Tuning an antibody against the DjlA N-terminal domain-containing protein

How does an antibody hold a surface that is crowded with negative charge, yet also offers a few aromatic side chains, some cysteines and stretches of nearly bare backbone? That is the problem posed by this target, the co-chaperone DjlA N-terminal domain-containing protein from Desulfatibacillum.

Target sequence: MNENDVVACLANVLMIAGSDNKFTLQEQEIVEWVRLELGADDALLEQAVALVHGGNYQITPAGRFSDQVRNLEDMLLVSMADNTLAAEEKKEILHFAQQLKLTQDQINRMLAQTKALLKGVGRRCNACGTSLDPSDNFCTECGAKIQ

At the site studied here, the acids include E37, D41, D133, D136 and E141. W33 and F138 supply aromatic surface, and G39 and G143 expose backbone. The binder is an antibody Fv, with a heavy chain (HC) and a light chain (LC), each numbered straight along its own sequence.

Starting binder: VH: DVQLQESGPSLVKPSQTLSLTCSVTGDSITSTVWSWIRKFPGNRLEYMGYVDDDGDTYYNPSLKSRISITRDTSKNQYYLDLNSVTTEDTATYYCANLAKDYWGQGTLVTVSA VL: DIVLTQSPATLSVTPGNSVSLSCRASQSVRNKLHWYQQKSHESPRLLIKAASTRMSGIPSRFSGSGSGTDFTLSINSVETEDFGMYFCQQRQDQNFTFGGGTKLEIK

Predicted starting complex, target first:
């Protein structure tokens, strides 16, 4: 993906997460994890924040099909952490999913995987105390097993 | 304060087993993960493997069946055994706790006939 | 295996000048990229963890940047104590591989 696509992917997630000053700790960790998975530096995240706060941004598909599927998963993850998600934002997520032509079975599996991943958000390593990425099965700081 | 110190022979003959001890003071070896790393002549570092807080191990695939990392919790020591050494195993060997950036001083092991 | 390629292999610099050291990964390591310094006759010392987080006690002239596959260690106004070897290490997978190193030496 080019930098404009990365900014759009980040902006899509930020639209679901809401404003900066209403981010929960869990939402902050999810946004940071998404930034790192996209390979974005702080400058690209700042551009995405500015785009969303400009008030005219609409959720926009970006990148190839696989990038768009990942972006949908990221939006779902942050939506499950957000207790104040508006009905319009839920419709936008559903519309995005429909454009990808996902079957109901694919959507159901994606929701189940996202729910499981959400349980991993905020975990810390028992051996060294570092924050753990939600999808890791070992601690990337020290090597210790998770669970 | 945590201290790590490597000990063992400085000279090993080819085909023998290289055996090193890391003595840990100031922390329990059952509290976290402990690693072995080596530095070859020419300043190249190689991660060798670790023993975790449960006593389970991970080994660099390039060292496969030649490497064994063990521990003795009553002595607060952990060990490196490297079998069937060649001159290419000549290196400075370090024990380390990577999460806290604690390293031993290193011990040079020369493999020579 | 995740291969880390450091460049340049040797970097000659006059004290007071600034330098940048490159580390490139064969596949994404996210931000799980760390920078070590090793001076002659010393053990390695962690300078930067997780691509950009400077360790306690490390001078502010050291900074790290990058994510994914391309990473940079920057040293602003190199001091004589900075000469030595610099290594990157990834912790994306359990085989915590190191790069080949960059030797920083006086010009």
């Amino acid at each position: 993906m080019n930098e404009n696509d990365v900014v759009a992917c980040l902006a899509n997630v930020l639209m679901i997460a809401g404003s900066d000053n209403k981010f929960t700790l869990q939402e902050q960790e999810i946004v940071e994890w998404v930034r790192l998975e996209l390979g974005a530096d702080d400058a690209l995240l700042e551009q995405a924040v500015a785009l969303v706060h400009g008030g005219n941004y609409q959720i926009t598909p970006a990148g190839r099909f696989s990038d768009q599927v990942r972006n949908l998963e990221d939006m779902l993850l942050v939506s499950m952490a957000d207790n104040t998600l508006a009905a319009e934002e839920k419709k936008e997520i559903l519309h995005f999913a429909q454009q990808l032509k996902l079957t109901q079975d694919q959507i159901n599996r994606m929701l189940a995987q996202t729910k499981a991943l959400l349980k991993g958000v905020g975990r810390r390593c028992n051996a060294c105390g570092t924050s753990l990425d939600p999808s890791d099965n070992f601690c990337t700081e020290c090597g210790a097993k998770i669970q | 304060d945590v201290q790590l110190q490597e000990s063992g022979p400085s000279l090993v003959k080819p085909s023998q087993t290289l055996s090193l001890t890391c003595s840990v003071t100031g922390d329990s070896i059952t509290s976290t993960v402990w690693s072995w790393i080596r530095k070859f002549p020419g300043n190249r570092l190689e991660y060798m493997g670790y023993v975790d807080d449960d006593g389970d191990t991970y080994y660099n695939p390039s060292l496969k069946s030649r490497i064994s990392i063990t521990r003795d919790t009553s002595k607060n020591q952990y060990y490196l055994d490297l079998n069937s050494v060649t001159t290419e195993d000549t290196a400075t060997y370090y024990c380390a706790n990577l999460a806290k950036d604690y390293w031993g001083q290193g011990t040079l092991v020369t493999v020579s006939a | 295996d995740i291969v880390l390629t450091q460049s340049p292999a040797t970097l000659s610099v006059t004290p007071g000048n600034s330098v940048s050291l490159s580390c490139r990964a064969s596949q994404s390591v996210r931000n799980k990229l760390h920078w070590y310094q090793q001076k002659s006759h010393e053990s390695p010392r962690l300078l930067i963890k997780a691509a950009s987080t400077r360790m306690s006690g490390i001078p502010s002239r050291f900074s790290g940047s990058g994510s994914g596959t391309d990473f940079t260690l920057s040293i602003n106004s190199v001091e004589t104590e900075d000469f030595g070897m610099y290594f990157c290490q990834q912790r994306q997978d359990q085989n915590f591989t190191f790069g080949g190193g960059t030797k920083l030496e006086i010009k």

Nothing here is measured in a lab: the structures are computed, and so is each verdict on binding. The starting design has no pose the model trusts, so its contacts are unknown. Each mutant is compared with the best design so far, and its edits are kept only if it ranks better.

The first mutant combines HC T32L, LC R30L and LC F96H. All three sit in binding loops, but what the old residues touch is unknown. The predicted effect on binding is negative, and the best design so far stays as it is. The new pose is also unreliable. A plausible reason is that R30L removes a positive charge that could suit an acidic surface, though the other edits may share the blame.

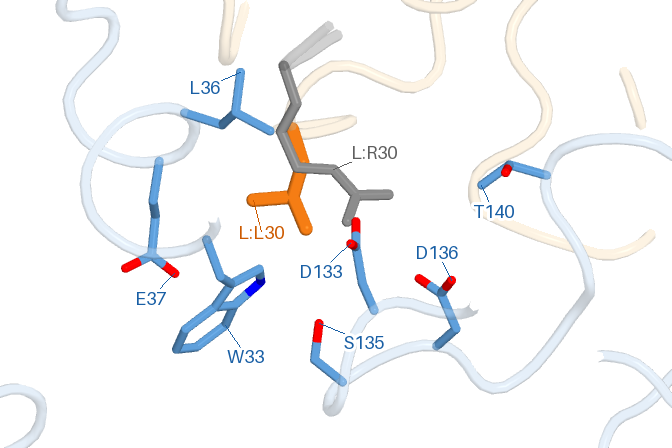
LC R30L, with the old side chain gray, the new one orange and target residues W33, L36, E37, D133, S135, D136 and T140 blue. Each close-up shows one of several predicted models, with close polar atoms joined by dashes; some don't hold up in repeat predictions, and the text doesn't count them.

The next mutant carries HC Y50T, LC K32S and LC R91N, again with no dependable old contacts. It shows poorer predicted binding and is dropped. No trusted pose emerges, but two positive charges vanish at once, which probably costs attraction to the acids.

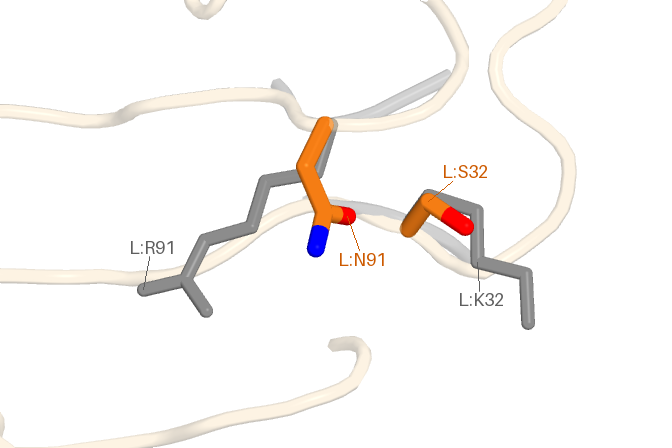
LC R91N and LC K32S, with the old binder laid onto the new pose and no target residue close enough to be drawn.

HC T32D stands alone in the next mutant, placing an acid in the first heavy-chain loop, where the old threonine's contacts are unknown. The interaction is predicted to keep the strength of the best design so far, which therefore remains unchanged. With no reliable pose, the contacts cannot say why the new charge is tolerated.

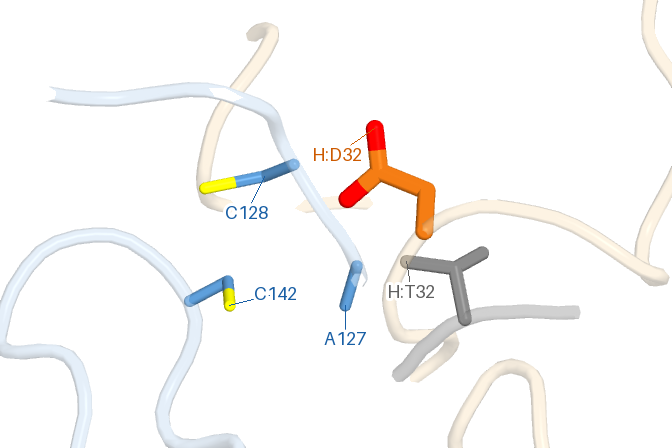
HC T32D near target residues A127, C128 and C142.

Now come HC A99N, LC R91Q and LC Q94V, all in the third loops of their chains, with old contacts unresolved. Introducing them is predicted to lower binding to the target, so they are not kept. The new contacts are unresolved too. Losing the charge of R91 is one likely cost, but the trio cannot be separated.

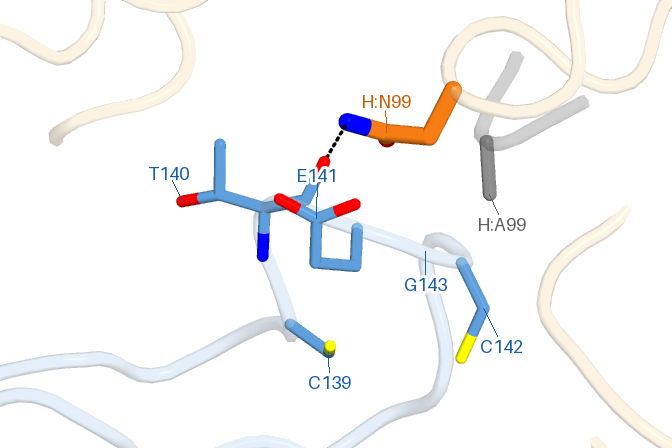
HC A99N, with the old binder laid onto the new pose, near target residues C139, T140, E141, C142 and G143.

The next mutant has HC I29V, LC Q92L and LC D93G. What I29, Q92 and D93 touch is not known. Per the model, the set probably lowers affinity for the target, and it is discarded. No trustworthy contacts appear, so the reason stays open.

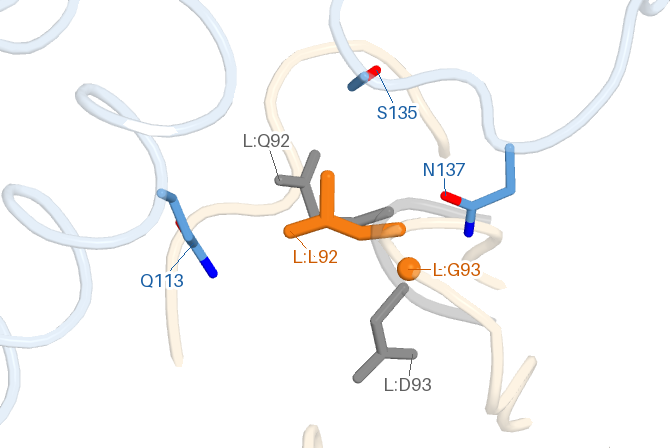
LC Q92L and LC D93G, with the old binder laid onto the new pose, near target residues Q113, S135 and N137.

HC Y50K, LC D93S and LC F96P follow, replacing a tyrosine, an acid and a phenylalanine whose contacts are unknown. The predicted effect on binding is neutral, so the best design so far stands. This time the contacts can be read: K50 hydrogen-bonds to the backbone of G143 and lies against it, S93 only grazes F138, and P96 has no lasting contact. The lysine's gain may be offset by the lost aromatic ring at LC 96.

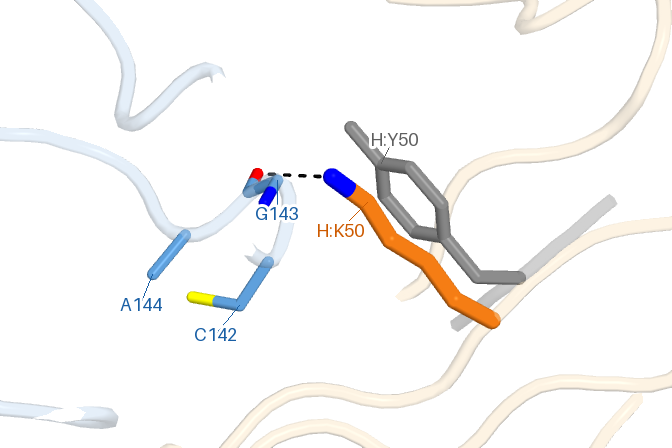
HC Y50K near target residues C142, G143 and A144.

LC Q92I is a single edit, swapping a polar side chain of unknown contacts for a greasy one. The mutant shows unchanged predicted binding and is not carried forward. There is still no trusted pose, but this position may matter little.

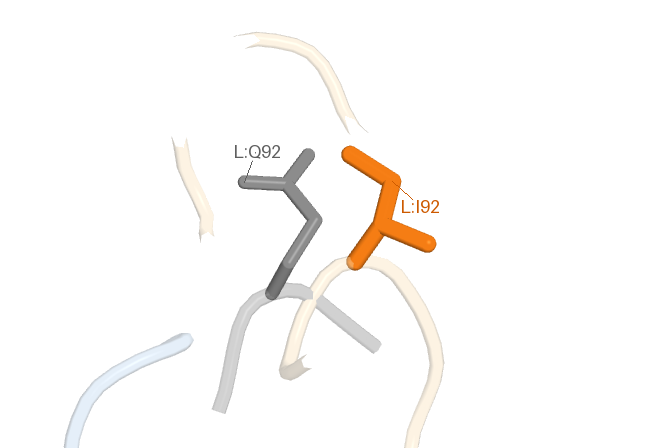
LC Q92I, with no target residue close enough to be drawn.

The next mutant joins HC T32Y, HC V33L and LC K32R, with the old contacts unknown. The interaction is predicted to lose strength against the best design so far, which is retained. The pose is unreliable, but K32R keeps its positive charge, so the added bulk in the heavy chain is a more likely culprit.

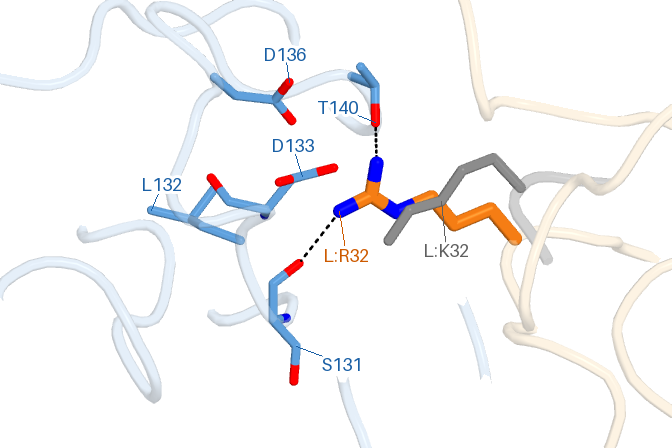
LC K32R near target residues S131, L132, D133, D136 and T140.

HC S31D, HC D56H and LC R91E come next, again from residues with no dependable contacts. Introducing them is predicted to lower binding to the target, and they are dropped. The contacts remain unclear, but R91E turns a positive charge negative, which should suit an acidic surface badly.

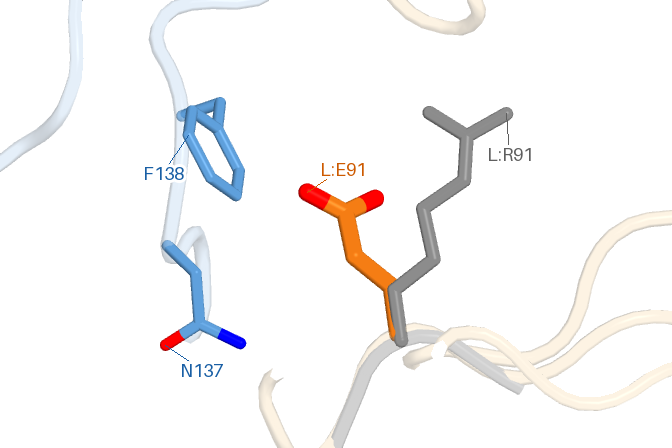
LC R91E, with the old binder laid onto the new pose, near target residues N137 and F138.

Three light-chain edits follow: K32Y, H34R and R91K. The old contacts are still unknown. Per the model, they probably lower affinity for the target, so none is kept. Total charge hardly changes, which suggests that where the charge sits, or how the side chain fits, also matters.

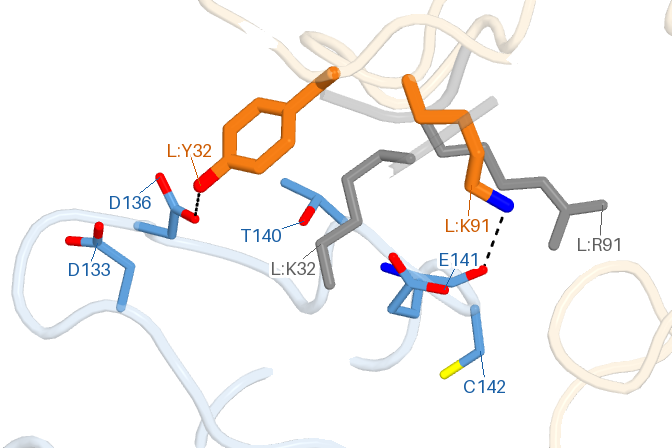
LC R91K and LC K32Y near target residues D133, D136, T140, E141 and C142.

The next mutant brings back HC T32D and adds HC D53H and LC Q94R, at positions whose contacts are unknown. The predicted effect on binding is positive, and this becomes the best design so far. Its pose is trusted: D32 makes a backbone-to-backbone hydrogen bond with A127 and rests on C128, H53 covers N126 and A127, and R94 lies against F138 and G143. T32D alone changed nothing, so the gain likely needs the other edits, which together make the binder less negative.

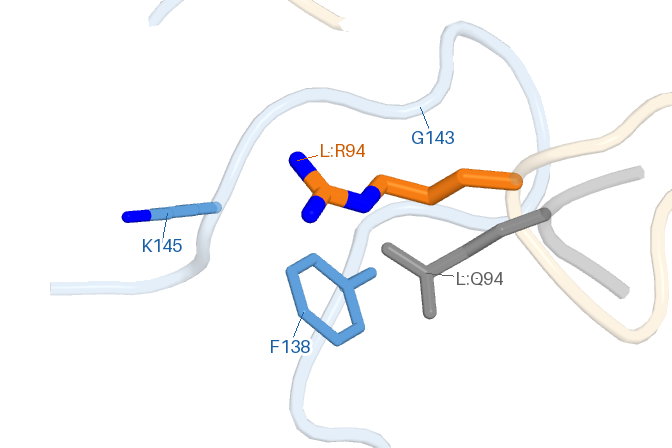
LC Q94R near target residues F138, G143 and K145.

LC N31Y is tested alone. The old N31 hydrogen-bonds to the backbone of L36 and sits against L36 and E37. The mutant shows far better predicted binding and becomes the new best design. Y31 keeps its hold on L36 and E37, reaches W33 and hydrogen-bonds to D133. Nearby, LC K32 gains a salt bridge with D136, and HC K100 a hydrogen bond to the backbone of C128. The larger aromatic side chain probably suits the greasy surface around W33.

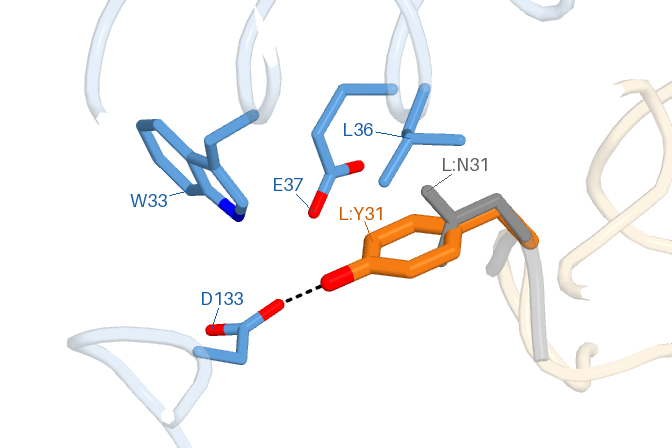
LC N31Y near target residues W33, L36, E37 and D133.

HC Y50F, LC S52T and LC Q92S come together. Y50 hydrogen-bonds to the backbone of G143 and packs there. S52 hydrogen-bonds to R35 and to the backbone of A40, and touches D41. Q92 only brushes F138. The interaction is predicted to gain strength over the previous best, so all three edits are kept. F50 holds G143 without the hydrogen bond, T52 keeps both of its own and spreads over G39, A40 and D41, and S92 still just brushes F138. LC R94 gains contact with K145, while LC R91 loses its packing on E141. The extra methyl of threonine may help, but no mutant isolates it.

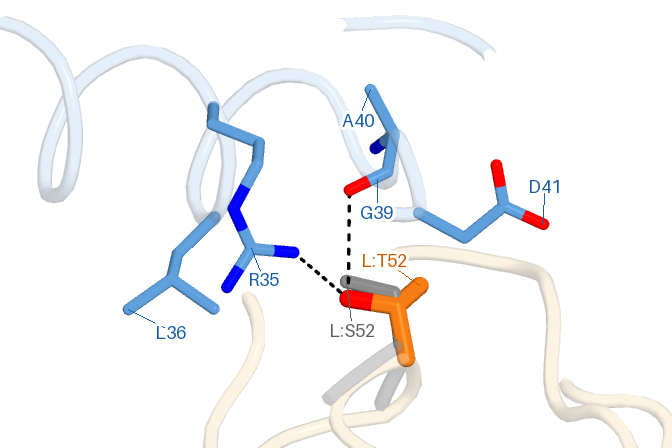
LC S52T near target residues R35, L36, G39, A40 and D41.

HC V33F is a single edit at a valine that rests on C142. Introducing it is predicted to lower binding to the target severely, so V33 stays. F33 touches both E141 and C142, but D32 loses its contacts with A127 and C128, and F50 leaves G143. New light-chain contacts with D133, G39 and E37 do not make up for this. The ring is probably too large for its surroundings.

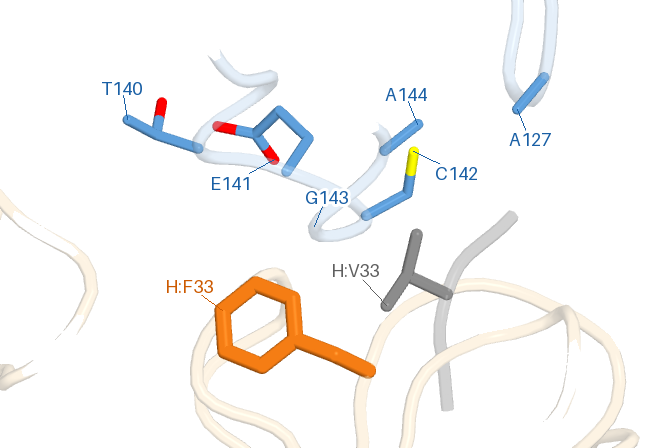
HC V33F near target residues A127, T140, E141, C142, G143 and A144.

The overall best design is therefore the one carrying HC T32D, Y50F and D53H with LC N31Y, S52T, Q92S and Q94R. It is predicted to bind far better than the start, through an interface the model trusts.

Final binder: VH: DVQLQESGPSLVKPSQTLSLTCSVTGDSITSDVWSWIRKFPGNRLEYMGFVDHDGDTYYNPSLKSRISITRDTSKNQYYLDLNSVTTEDTATYYCANLAKDYWGQGTLVTVSA VL: DIVLTQSPATLSVTPGNSVSLSCRASQSVRYKLHWYQQKSHESPRLLIKAATTRMSGIPSRFSGSGSGTDFTLSINSVETEDFGMYFCQQRSDRNFTFGGGTKLEIK

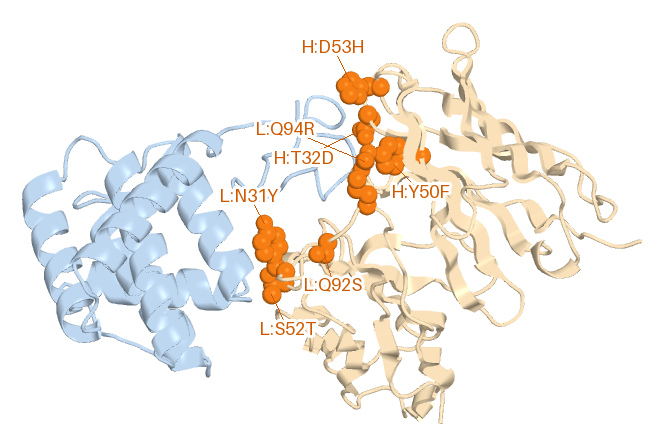
The whole final complex, with the target pale blue, the binder pale orange and the side chains that differ from the start shown as orange spheres.

What do the predictions favor against this target? First, positive charge on the light chain, facing the acids. In the final model, R30 forms salt bridges with E37, D133 and D136, and K32 with D133 and D136, while R91 hydrogen-bonds to the backbone of E141. Every mutant that changes one of these three ranks worse, even when the charge is kept, though always alongside other edits. Leaving all three alone is the cautious choice.

Second, an aromatic side chain at LC 31, the clearest lesson because N31Y was tested alone. At LC 52, a small side chain with a hydroxyl suits R35 and the backbone of A40. LC R94 and HC H53 belong to an improved group, but their separate shares are unknown. LC 92 seems tolerant.

Third, a compact fit on the heavy chain. V33 should stay small, since phenylalanine there is predicted to be very costly. F50 suits G143, and D32 is acceptable, while larger greasy or aromatic residues at HC 32 appear only in mutants that rank worse. Above all, avoid stripping positive charge from the light chain or crowding the heavy chain near C142.